# Editing an antibody Fv against a Micrarchaeota DUF6293 protein

This site required a binder to cover exposed aromatic and aliphatic side chains while accommodating the lysines and arginines around them. It lay on a largely helical face of the target, a DUF6293 domain-containing protein from a Micrarchaeota archaeon. All structures and outcomes described here were computed, not measured.

Target sequence: MEFLFRKEPAKVLLFLKGRDSAYLSEIARETGTTYVYVTNYISVLEKKGMVSVESEGKKKMVKLTEKGKDISAHVEEIRRRVE

Starting Fv: VH: EVQLVQSGAEVKKPGASVKVSCKASGYTFTDYSIYWVRQAPGQGLEWIGEILILLGVINFNEKFKSRATLTVDTSTSTAYLELSSLRSEDTAVYYCARDGDDDYWGQGTLVTVSS VL: DIQMTQSPSSLSASVGDRVTITCKASQNIDEIVAWFQQKPGKAPKGLIRSFGELESGVPSRFSGSGSGTDFTLTISSLQPEDFATYYCQQGYNYPRTFGQGTKVEIK

Backbone model:
């Protein structure tokens, strides 16, 4: 769980909080995180029930679940208070 | 500045193992993945595998999965590739590289496997 | 495994020439291609990462383009230090794979 506050994981999580949904390649592009890292991190979040992944043609669409939205809001608030 | 410094050249016999080290400095070691690539003499580049240190995730090229081990020691900021059951075809320069914002590579480690 | 096929395997060019190297993926890899330069006896050096972005310190004469299966590295005006072997790499699916390389030589 501490990894949620680390640079790359936090950037991905907070990017998703600001959007309805995003493709894996969009997440990589907009956060400056490598595609490989994004796919592995999203898989970890999916296993924890924080995101859902749906196929849309040949691309995969990522959305925060209600659990993911709640956790993202707490991560954002903690970062704001310590920054 | 970011640096990846690898261990020295190795000469091994078929059937032995080799362990190559890659010491990182100049950045937060756990924030980035380390991947390994090899290059046989006069040949192209071949990806071996990677370790995403923070996530605790290791991914291998299936070709190496049964013989390769990737580990890290976070206290020394050092990544390791161990390759067992060596064959002459494993003769190559082995590189570590950091994946991330910018590209950084170790200087390479020549591993020679000969009878 | 996704195959990356580079063209040409080698080429001869003069300083000042425009050089184009292509790389074809065996399946769609979106824009998840990187380009590397390697000089003899040296580690590869990243030039272009995914989405056509230049690595830090890479001259603007290098550019990467393409999406889907067809990708291009362009050197708009070849310089003496650009004679090297160039590799494309996909990072879309495991294992990551490289093209076979394109050697750029002095004409």
């Amino acid at each position: 769980m501490e990894f949620l506050f680390r640079k790359e994981p936090a950037k991905v999580l907070l990017f998703l909080k600001g959007r309805d949904s995003a493709y894996l390649s969009e997440i990589a592009r907009e956060t400056g995180t490598t595609y490989v890292y994004v796919t592995n991190y999203i898989s970890v979040l999916e296993k924890k029930g924080m995101v859902s992944v749906e196929s849309e043609g040949k691309k995969k669409m990522v959305k925060l679940t209600e659990k993911g939205k709640d956790i993202s809001a707490h991560v954002e608030e903690i970062r704001r208070r310590v920054e | 500045e970011v640096q990846l410094v690898q261990s020295g050249a190795e000469v091994k016999k078929p059937g032995a193992s080799v362990k190559v080290s890659c010491k990182a400095s100049g950045y937060t070691f756990t924030d980035y993945s380390i991947y390994w690539v090899r290059q046989a003499p006069g040949q192209g580049l071949e990806w071996i595998g990677e370790i995403l240190i923070l996530l605790g995730v290791i991914n291998f090229n299936e070709k190496f999965k049964s013989r390769a081990t990737l580990t890290v020691d976070t206290s020394t900021s050092t990544a390791y590739l161990e390759l067992s059951s060596l064959r002459s075809e494993d003769t190559a320069v082995y590189y570590c590289a950091r994946d991330g914002d910018d590209d950084y590579w170790g200087q390479g480690t020549l591993v020679t496997v000969s009878s | 495994d996704i195959q990356m096929t580079q063209s040409p395997s080698s080429l001869s060019a003069s300083v000042g020439d425009r050089v184009t190297i292509t790389c074809k993926a065996s399946q769609n890899i979106d824009e998840i291609v990187a380009w590397f330069q390697q000089k003899p006896g040296k580690a590869p050096k990243g030039l272009i990462r995914s989405f056509g972005e230049l690595e830090s310190g890479v001259p603007s004469r290098f550019s990467g383009s393409g999406s889907g299966t067809d990708f291009t590295l362009t050197i708009s005006s070849l310089q003496p230090e650009d004679f090297a072997t160039y590799y494309c790499q996909q990072g879309y699916n495991y294992p990551r794979t490289f093209g076979q390389g394109t050697k750029v030589e002095i004409k």

Residues were numbered sequentially along each chain, without an antibody numbering scheme. Initially, the heavy-chain loops met target Phe3 to Pro9 and the region around Tyr37 and Asn40, while the light-chain loops met target Ser25 to Arg29, Tyr35 and Val36. Each round edited the best design so far, called the parent, and was compared with it.

## Round 1: heavy-chain Leu54 to Arg

Heavy-chain Leu54, in CDR-H2, lay against target Phe3, Arg6 and Pro9. The edit to Arg was predicted to make the Fv bind far worse. The variant could not be placed reliably on the target. A positive charge probably suited neither the nonpolar patch nor the neighbouring target Arg6.

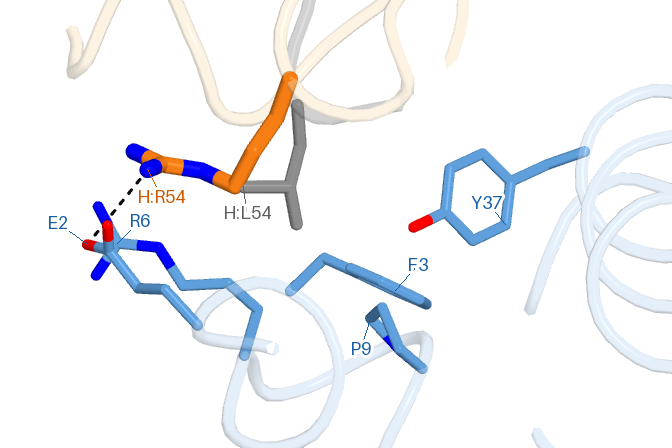
Heavy-chain Leu54 (gray) to Arg (orange), with target Phe3, Arg6, Pro9 and Tyr37 in blue. The close-ups each come from a single predicted structure, whose polar contacts are dashed; the text goes by what most predictions agree on, which may be fewer bonds.

## Round 2: heavy-chain Asp99 to Gln; light-chain Tyr92 to Phe

Heavy-chain Asp99 in CDR-H3 rested on target Thr34, and light-chain Tyr92 in CDR-L3 on target Tyr35. The computed binding outlook for the pair was strongly negative. No dependable binding mode emerged, and the loss of the carboxylate could not be separated from that of the hydroxyl.

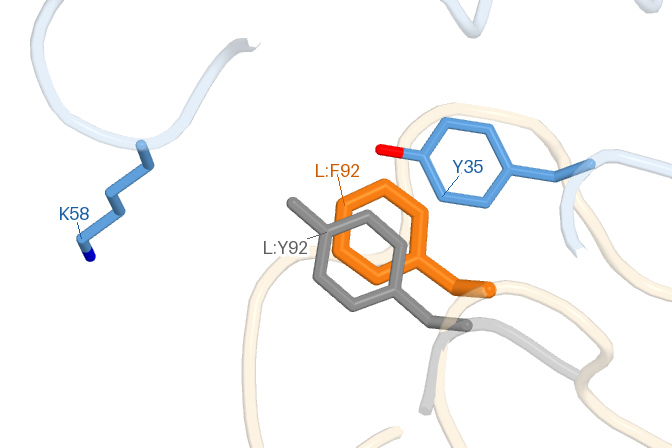
Light-chain Tyr92 to Phe, beside target Tyr35 and Lys58.

## Round 3: heavy-chain Leu54 to Ile

The leucine facing target Phe3, Arg6 and Pro9 was replaced by its isomer. The edit was predicted to roughly preserve affinity, and the parent was kept. Ile still met Phe3 and Arg6 but no longer Pro9, suggesting that nonpolar character mattered more here than exact branching.

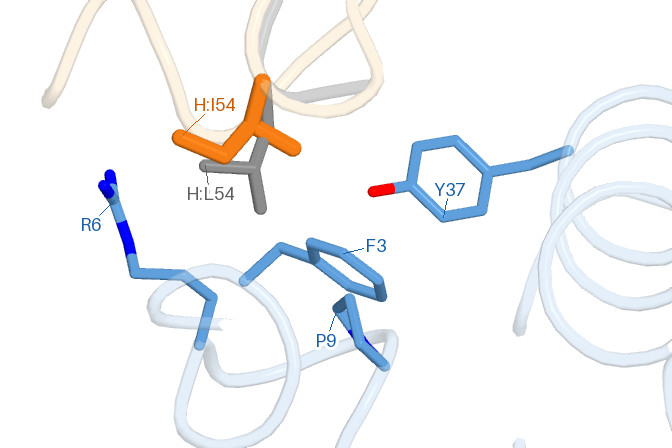
Heavy-chain Leu54 to Ile, with target Phe3, Arg6, Pro9 and Tyr37.

## Round 4: light-chain Gly91 to His, Tyr92 to Trp and Arg96 to Gly

In CDR-L3, Gly91 grazed target Tyr35 and Val36, which were also contacted by light-chain Tyr92 and Arg96, respectively. Together the edits made modelled binding far worse, and the Fv's placement became uncertain. Enlarging two residues while removing a long side chain may have spoiled the loop's fit.

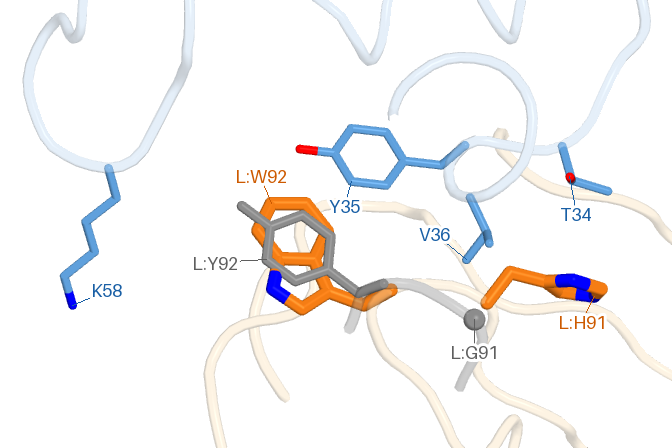
Light-chain Tyr92 to Trp and Gly91 to His, near target Thr34, Tyr35, Val36 and Lys58.

## Round 5: heavy-chain Asp31 to His and Leu54 to Ile; light-chain Asp30 to Gly

Heavy-chain Asp31 in CDR-H1 formed a salt bridge with target Arg6, which heavy-chain Leu54 also touched. Light-chain Asp30 in CDR-L1 hydrogen-bonded to target Ser25. The predicted outlook was strongly negative, with no trustworthy complex. Since Ile alone had been tolerated, the removal of two acids facing a basic surface was the likelier cause.

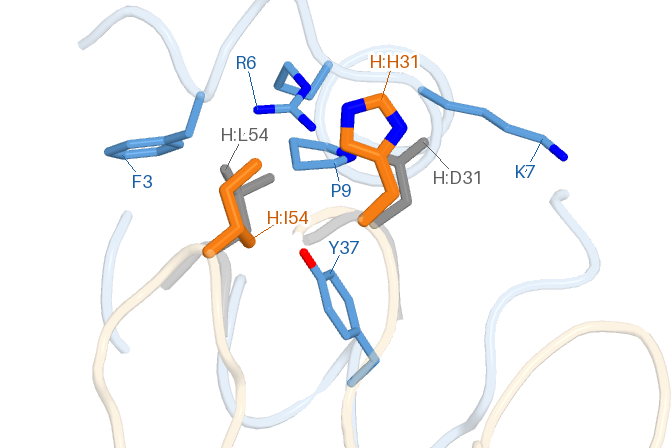
Heavy-chain Leu54 to Ile and Asp31 to His, overlaid on the parent's pose near target Phe3, Arg6 and Lys7.

## Round 6: heavy-chain Leu55 to Met and Val57 to Leu; light-chain Tyr92 to Phe

In CDR-H2, Leu55 sat against target Tyr37, Asn40 and Tyr41, while heavy-chain Val57 just reached target Asn40. Light-chain Tyr92 met target Tyr35. The combination was predicted to lower affinity sharply. Although each edit was conservative, no reliable contacts remained to explain the result.

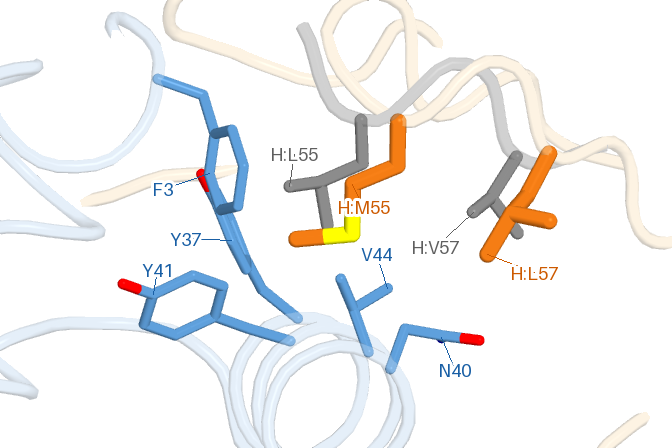
Heavy-chain Leu55 to Met and Val57 to Leu, with target Tyr37, Asn40, Tyr41 and Val44.

## Round 7: light-chain Phe51 to Leu and Tyr94 to Gln

Phe51 in CDR-L2 covered target Ser25, Ala28 and Arg29. Tyr94 in CDR-L3 touched target Val36 and hydrogen-bonded to target Asn40. The edited Fv was expected to bind worse, and its orientation was unresolved. Losing either broad ring could have reduced the surface buried.

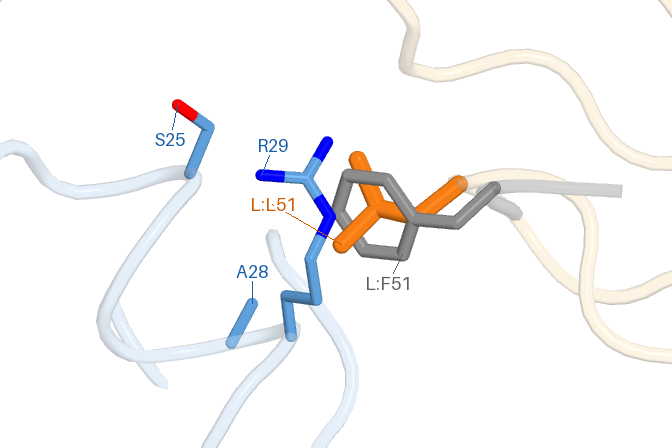
Light-chain Phe51 to Leu, facing target Ser25, Ala28 and Arg29.

## Round 8: heavy-chain Asp99 to Asn and Gly100 to Phe; light-chain Tyr92 to Phe

Heavy-chain Asp99 and, marginally, Gly100 contacted target Thr34, while light-chain Tyr92 adjoined target Tyr35. The computed outlook was strongly negative, without a well-defined complex. A ring in place of glycine may have crowded CDR-H3. However, Tyr92 to Phe had also featured in rounds 2 and 6, which made the missing hydroxyl a suspect too.

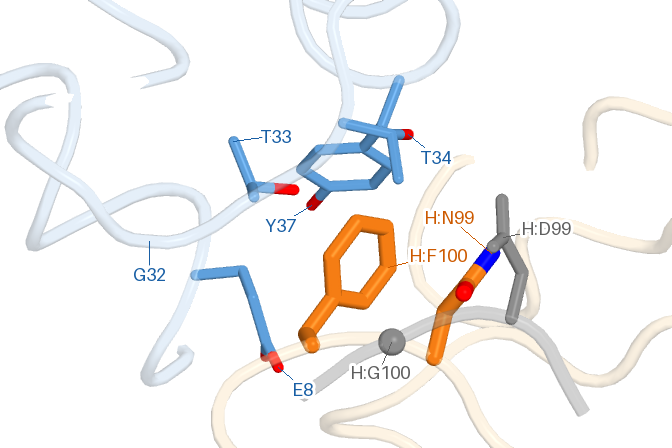
Heavy-chain Gly100 to Phe and Asp99 to Asn, near target Glu8, Thr33, Thr34 and Tyr37.

## Round 9: heavy-chain Leu52 to Gln and Leu54 to Ile

Heavy-chain Leu52 leaned on target Tyr37 and Asn40, and heavy-chain Leu54 on the patch around target Phe3. The pair was predicted to lower affinity greatly, and no credible placement was found. Given round 3, the polar Gln beside the target's aromatic ring was probably responsible, though a joint effect remained possible.

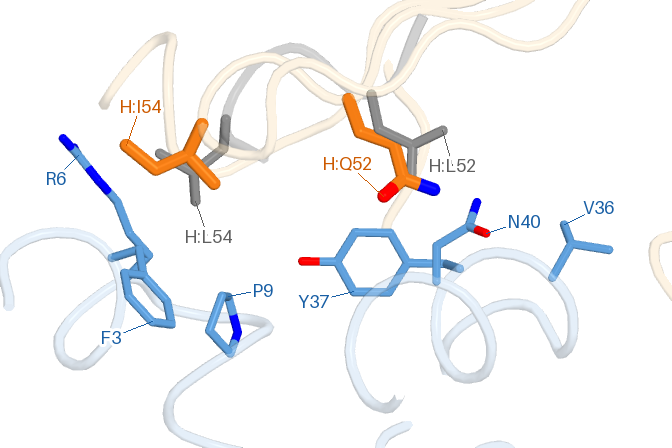
Heavy-chain Leu54 to Ile and Leu52 to Gln, with target Phe3, Arg6, Tyr37 and Asn40.

## Round 10: light-chain Asp30 to Arg

This edit reversed the charge of the residue that hydrogen-bonded to target Ser25. It made predicted binding far worse and left the geometry undetermined. Arg presumably could not replace the carboxylate as a hydrogen-bond acceptor, and may have been repelled by target Lys58 and Lys59.

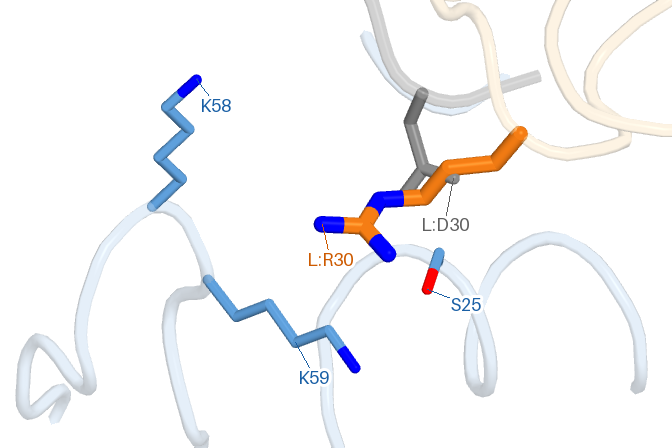
Light-chain Asp30 to Arg, beside target Ser25, Lys58 and Lys59.

## Round 11: light-chain Asn28 to Phe

Asn28 in CDR-L1 made only glancing contact with target Lys58. The predicted outlook for Phe was strongly positive, and this variant became the parent. The ring lay against target Lys58 and Lys59. Lysine carries its charge at the end of a long hydrocarbon stem, and covering those stems probably extended the nonpolar interface.

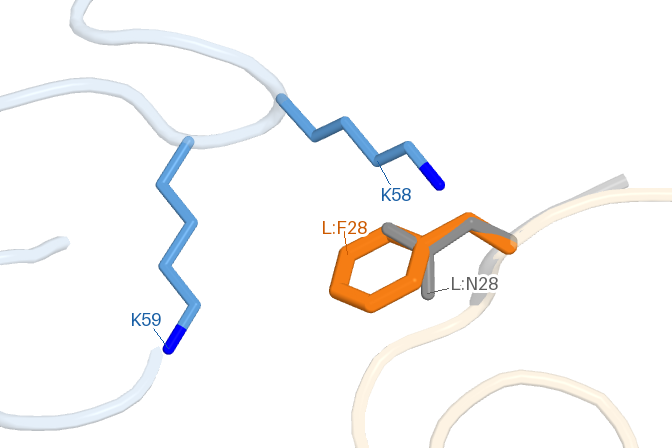
Light-chain Asn28 to Phe, with target Lys58 and Lys59.

## Round 12: heavy-chain Gly56 to Asp

Gly56 in CDR-H2 had no persistent contact with the target. The edit was modelled as roughly affinity-preserving and was not carried forward. Asp likewise found no partner, which probably explained why its charge made little difference.

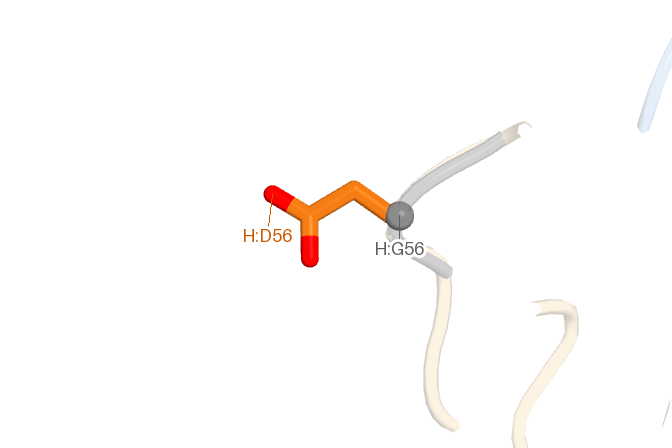
Heavy-chain Gly56 to Asp, with no target residue near enough to be drawn.

## Round 13: light-chain Arg96 to Phe

Light-chain Arg96 rested against target Val36. With Phe, the Fv was predicted to bind about the same, so the parent stayed. The ring kept that contact, while heavy-chain Asp99 regained packing against target Thr34, as did light-chain Tyr94 against target Val36. The positive charge therefore seemed dispensable.

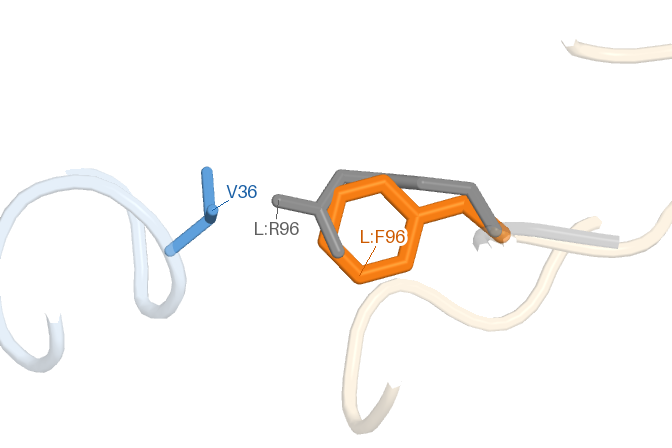
Light-chain Arg96 to Phe, next to target Val36.

## Round 14: heavy-chain Thr30 to Ile; light-chain Arg96 to Tyr

Thr30 in CDR-H1 hydrogen-bonded to target Arg6, and light-chain Arg96 touched target Val36. The computed outlook was positive, and both edits entered the parent.

Ile only brushed target Arg6, while Tyr maintained the contact with target Val36. Heavy-chain Asp99 settled against target Thr34. Heavy-chain Asp101 lost its salt bridge to target Lys7, and light-chain Tyr94 its hydrogen bond to target Asn40. Tyr may have been cheaper than Arg to bury beside a valine, but Phe had brought no gain there. The contacts did not explain the improvement, and neither edit could be credited alone.

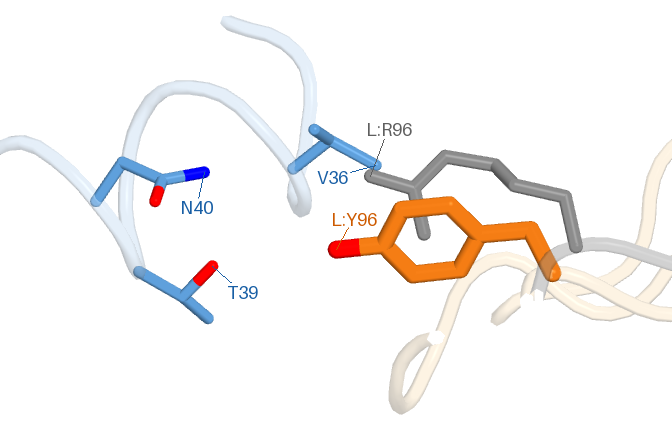
Light-chain Arg96 to Tyr, with target Val36, Thr39 and Asn40.

## Round 15: heavy-chain Ile53 to Ala and Gly100 to Ser; light-chain Pro95 to Gly

Neither Ile53 in CDR-H2 nor Pro95 in CDR-L3 consistently touched the target, and Gly100 in CDR-H3 only skimmed target Thr34. The combination was predicted to enhance affinity and became the parent.

The new residues were no more engaged than the old, but other contacts shifted. Target Asn40 gained a hydrogen bond from heavy-chain Glu50 and packing from heavy-chain Val57, while losing heavy-chain Leu52 and Leu55. The latter also left target Tyr37 and reached target Val44. The benefit may have come indirectly from a reseated CDR-H2, with the responsible edit unknown.

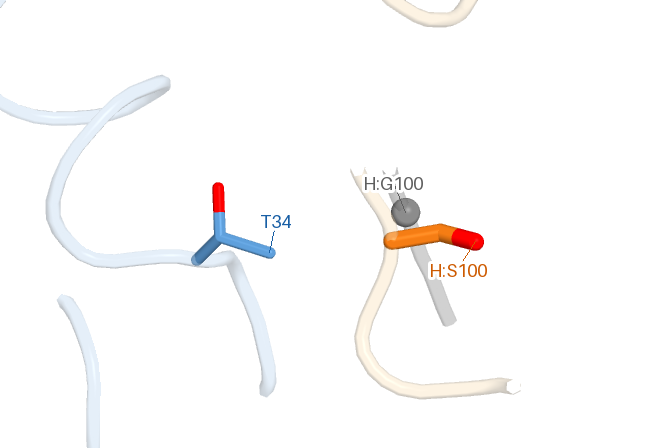
Heavy-chain Gly100 to Ser, beside target Thr34.

## Round 16: light-chain Phe51 to Leu and Tyr96 to Glu

Light-chain Phe51 spanned target Ser25, Ala28 and Arg29, and light-chain Tyr96 covered target Val36. The edits were predicted to make the Fv bind far worse and were dropped. Leu no longer reached Ser25, and Glu hardly met Val36. Reduced coverage at either site, or a carboxylate beside a nonpolar side chain, could have caused the decline.

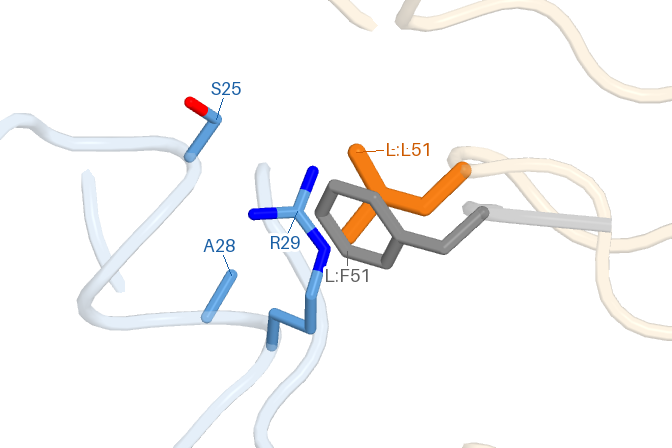
Light-chain Phe51 to Leu, with target Ser25, Ala28 and Arg29.

## Round 17: light-chain Asp30 to Tyr

In this parent, light-chain Asp30 hydrogen-bonded to target Ser25 and formed a salt bridge with target Lys59. The predicted outlook for Tyr was strongly negative, and the parent was retained. Tyr lay against target Lys58 and Lys59 and hydrogen-bonded to their backbone, but both Asp interactions disappeared, and light-chain Phe28 lost contact with target Lys59. As with Arg, the replacement apparently could not make up for the carboxylate.

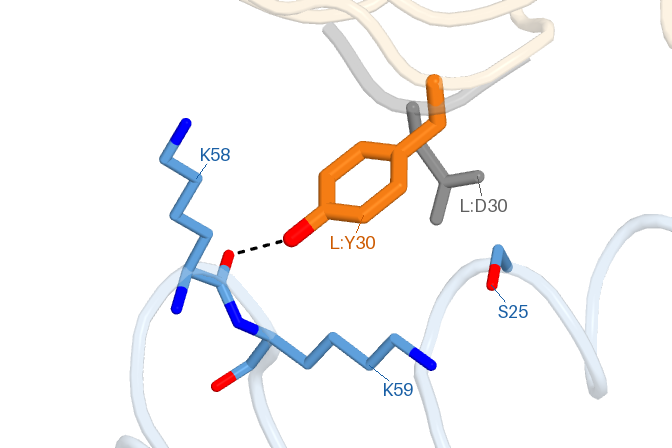
Light-chain Asp30 to Tyr, near target Ser25, Lys58 and Lys59.

## The combined edits

The best design was that of round 15, predicted to bind far better than the starting Fv and modelled with a confident interface. It carried heavy-chain Thr30 to Ile, Ile53 to Ala and Gly100 to Ser, with light-chain Asn28 to Phe, Pro95 to Gly and Arg96 to Tyr.

Final Fv: VH: EVQLVQSGAEVKKPGASVKVSCKASGYTFIDYSIYWVRQAPGQGLEWIGEILALLGVINFNEKFKSRATLTVDTSTSTAYLELSSLRSEDTAVYYCARDSDDDYWGQGTLVTVSS VL: DIQMTQSPSSLSASVGDRVTITCKASQFIDEIVAWFQQKPGKAPKGLIRSFGELESGVPSRFSGSGSGTDFTLTISSLQPEDFATYYCQQGYNYGYTFGQGTKVEIK

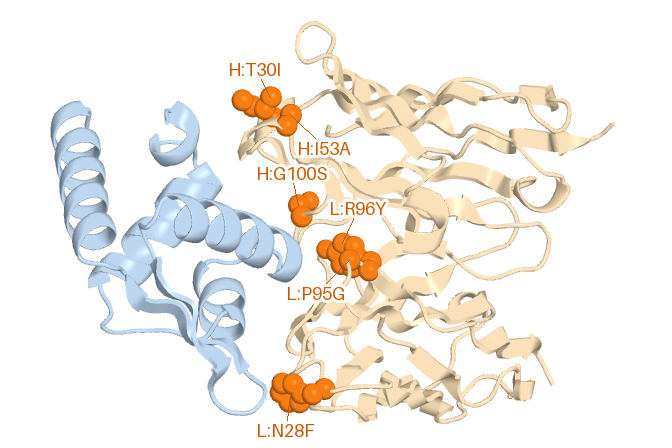
The final complex, with the target pale blue, the Fv pale orange and side chains that differ from the start as orange spheres.

## What the predictions favored

On the light chain, the predictions most clearly favored an aromatic ring at position 28 against target Lys58 and Lys59, and a short acid at position 30 for target Ser25 and Lys59. They also accepted an aromatic residue at position 96 over target Val36. Combined edits gave weaker grounds for keeping light-chain Phe51 against the helix bearing target Ala28, and light-chain Tyr92, which in the final model met target Tyr35 and hydrogen-bonded to the backbone of target Lys58.

On the heavy chain, they favored aliphatic side chains at positions 52, 54 and 55, covering target Phe3, Pro9, Tyr37, Tyr41 and Val44, although only position 54 was edited alone. Polar partners completed the modelled interface: heavy-chain Asp31 for target Arg6, heavy-chain Glu50 and Asn59 for target Asn40, heavy-chain Asp99 for target Thr34, and light-chain Glu31 for target Arg29.

The predictions disfavored Arg at heavy-chain 54 or light-chain 30, both close to basic target residues, and the trading of a paired acid for extra bulk. The best-supported course was to preserve the nonpolar contacts and paired acids, and to add a ring where a small polar residue had scarcely reached the target.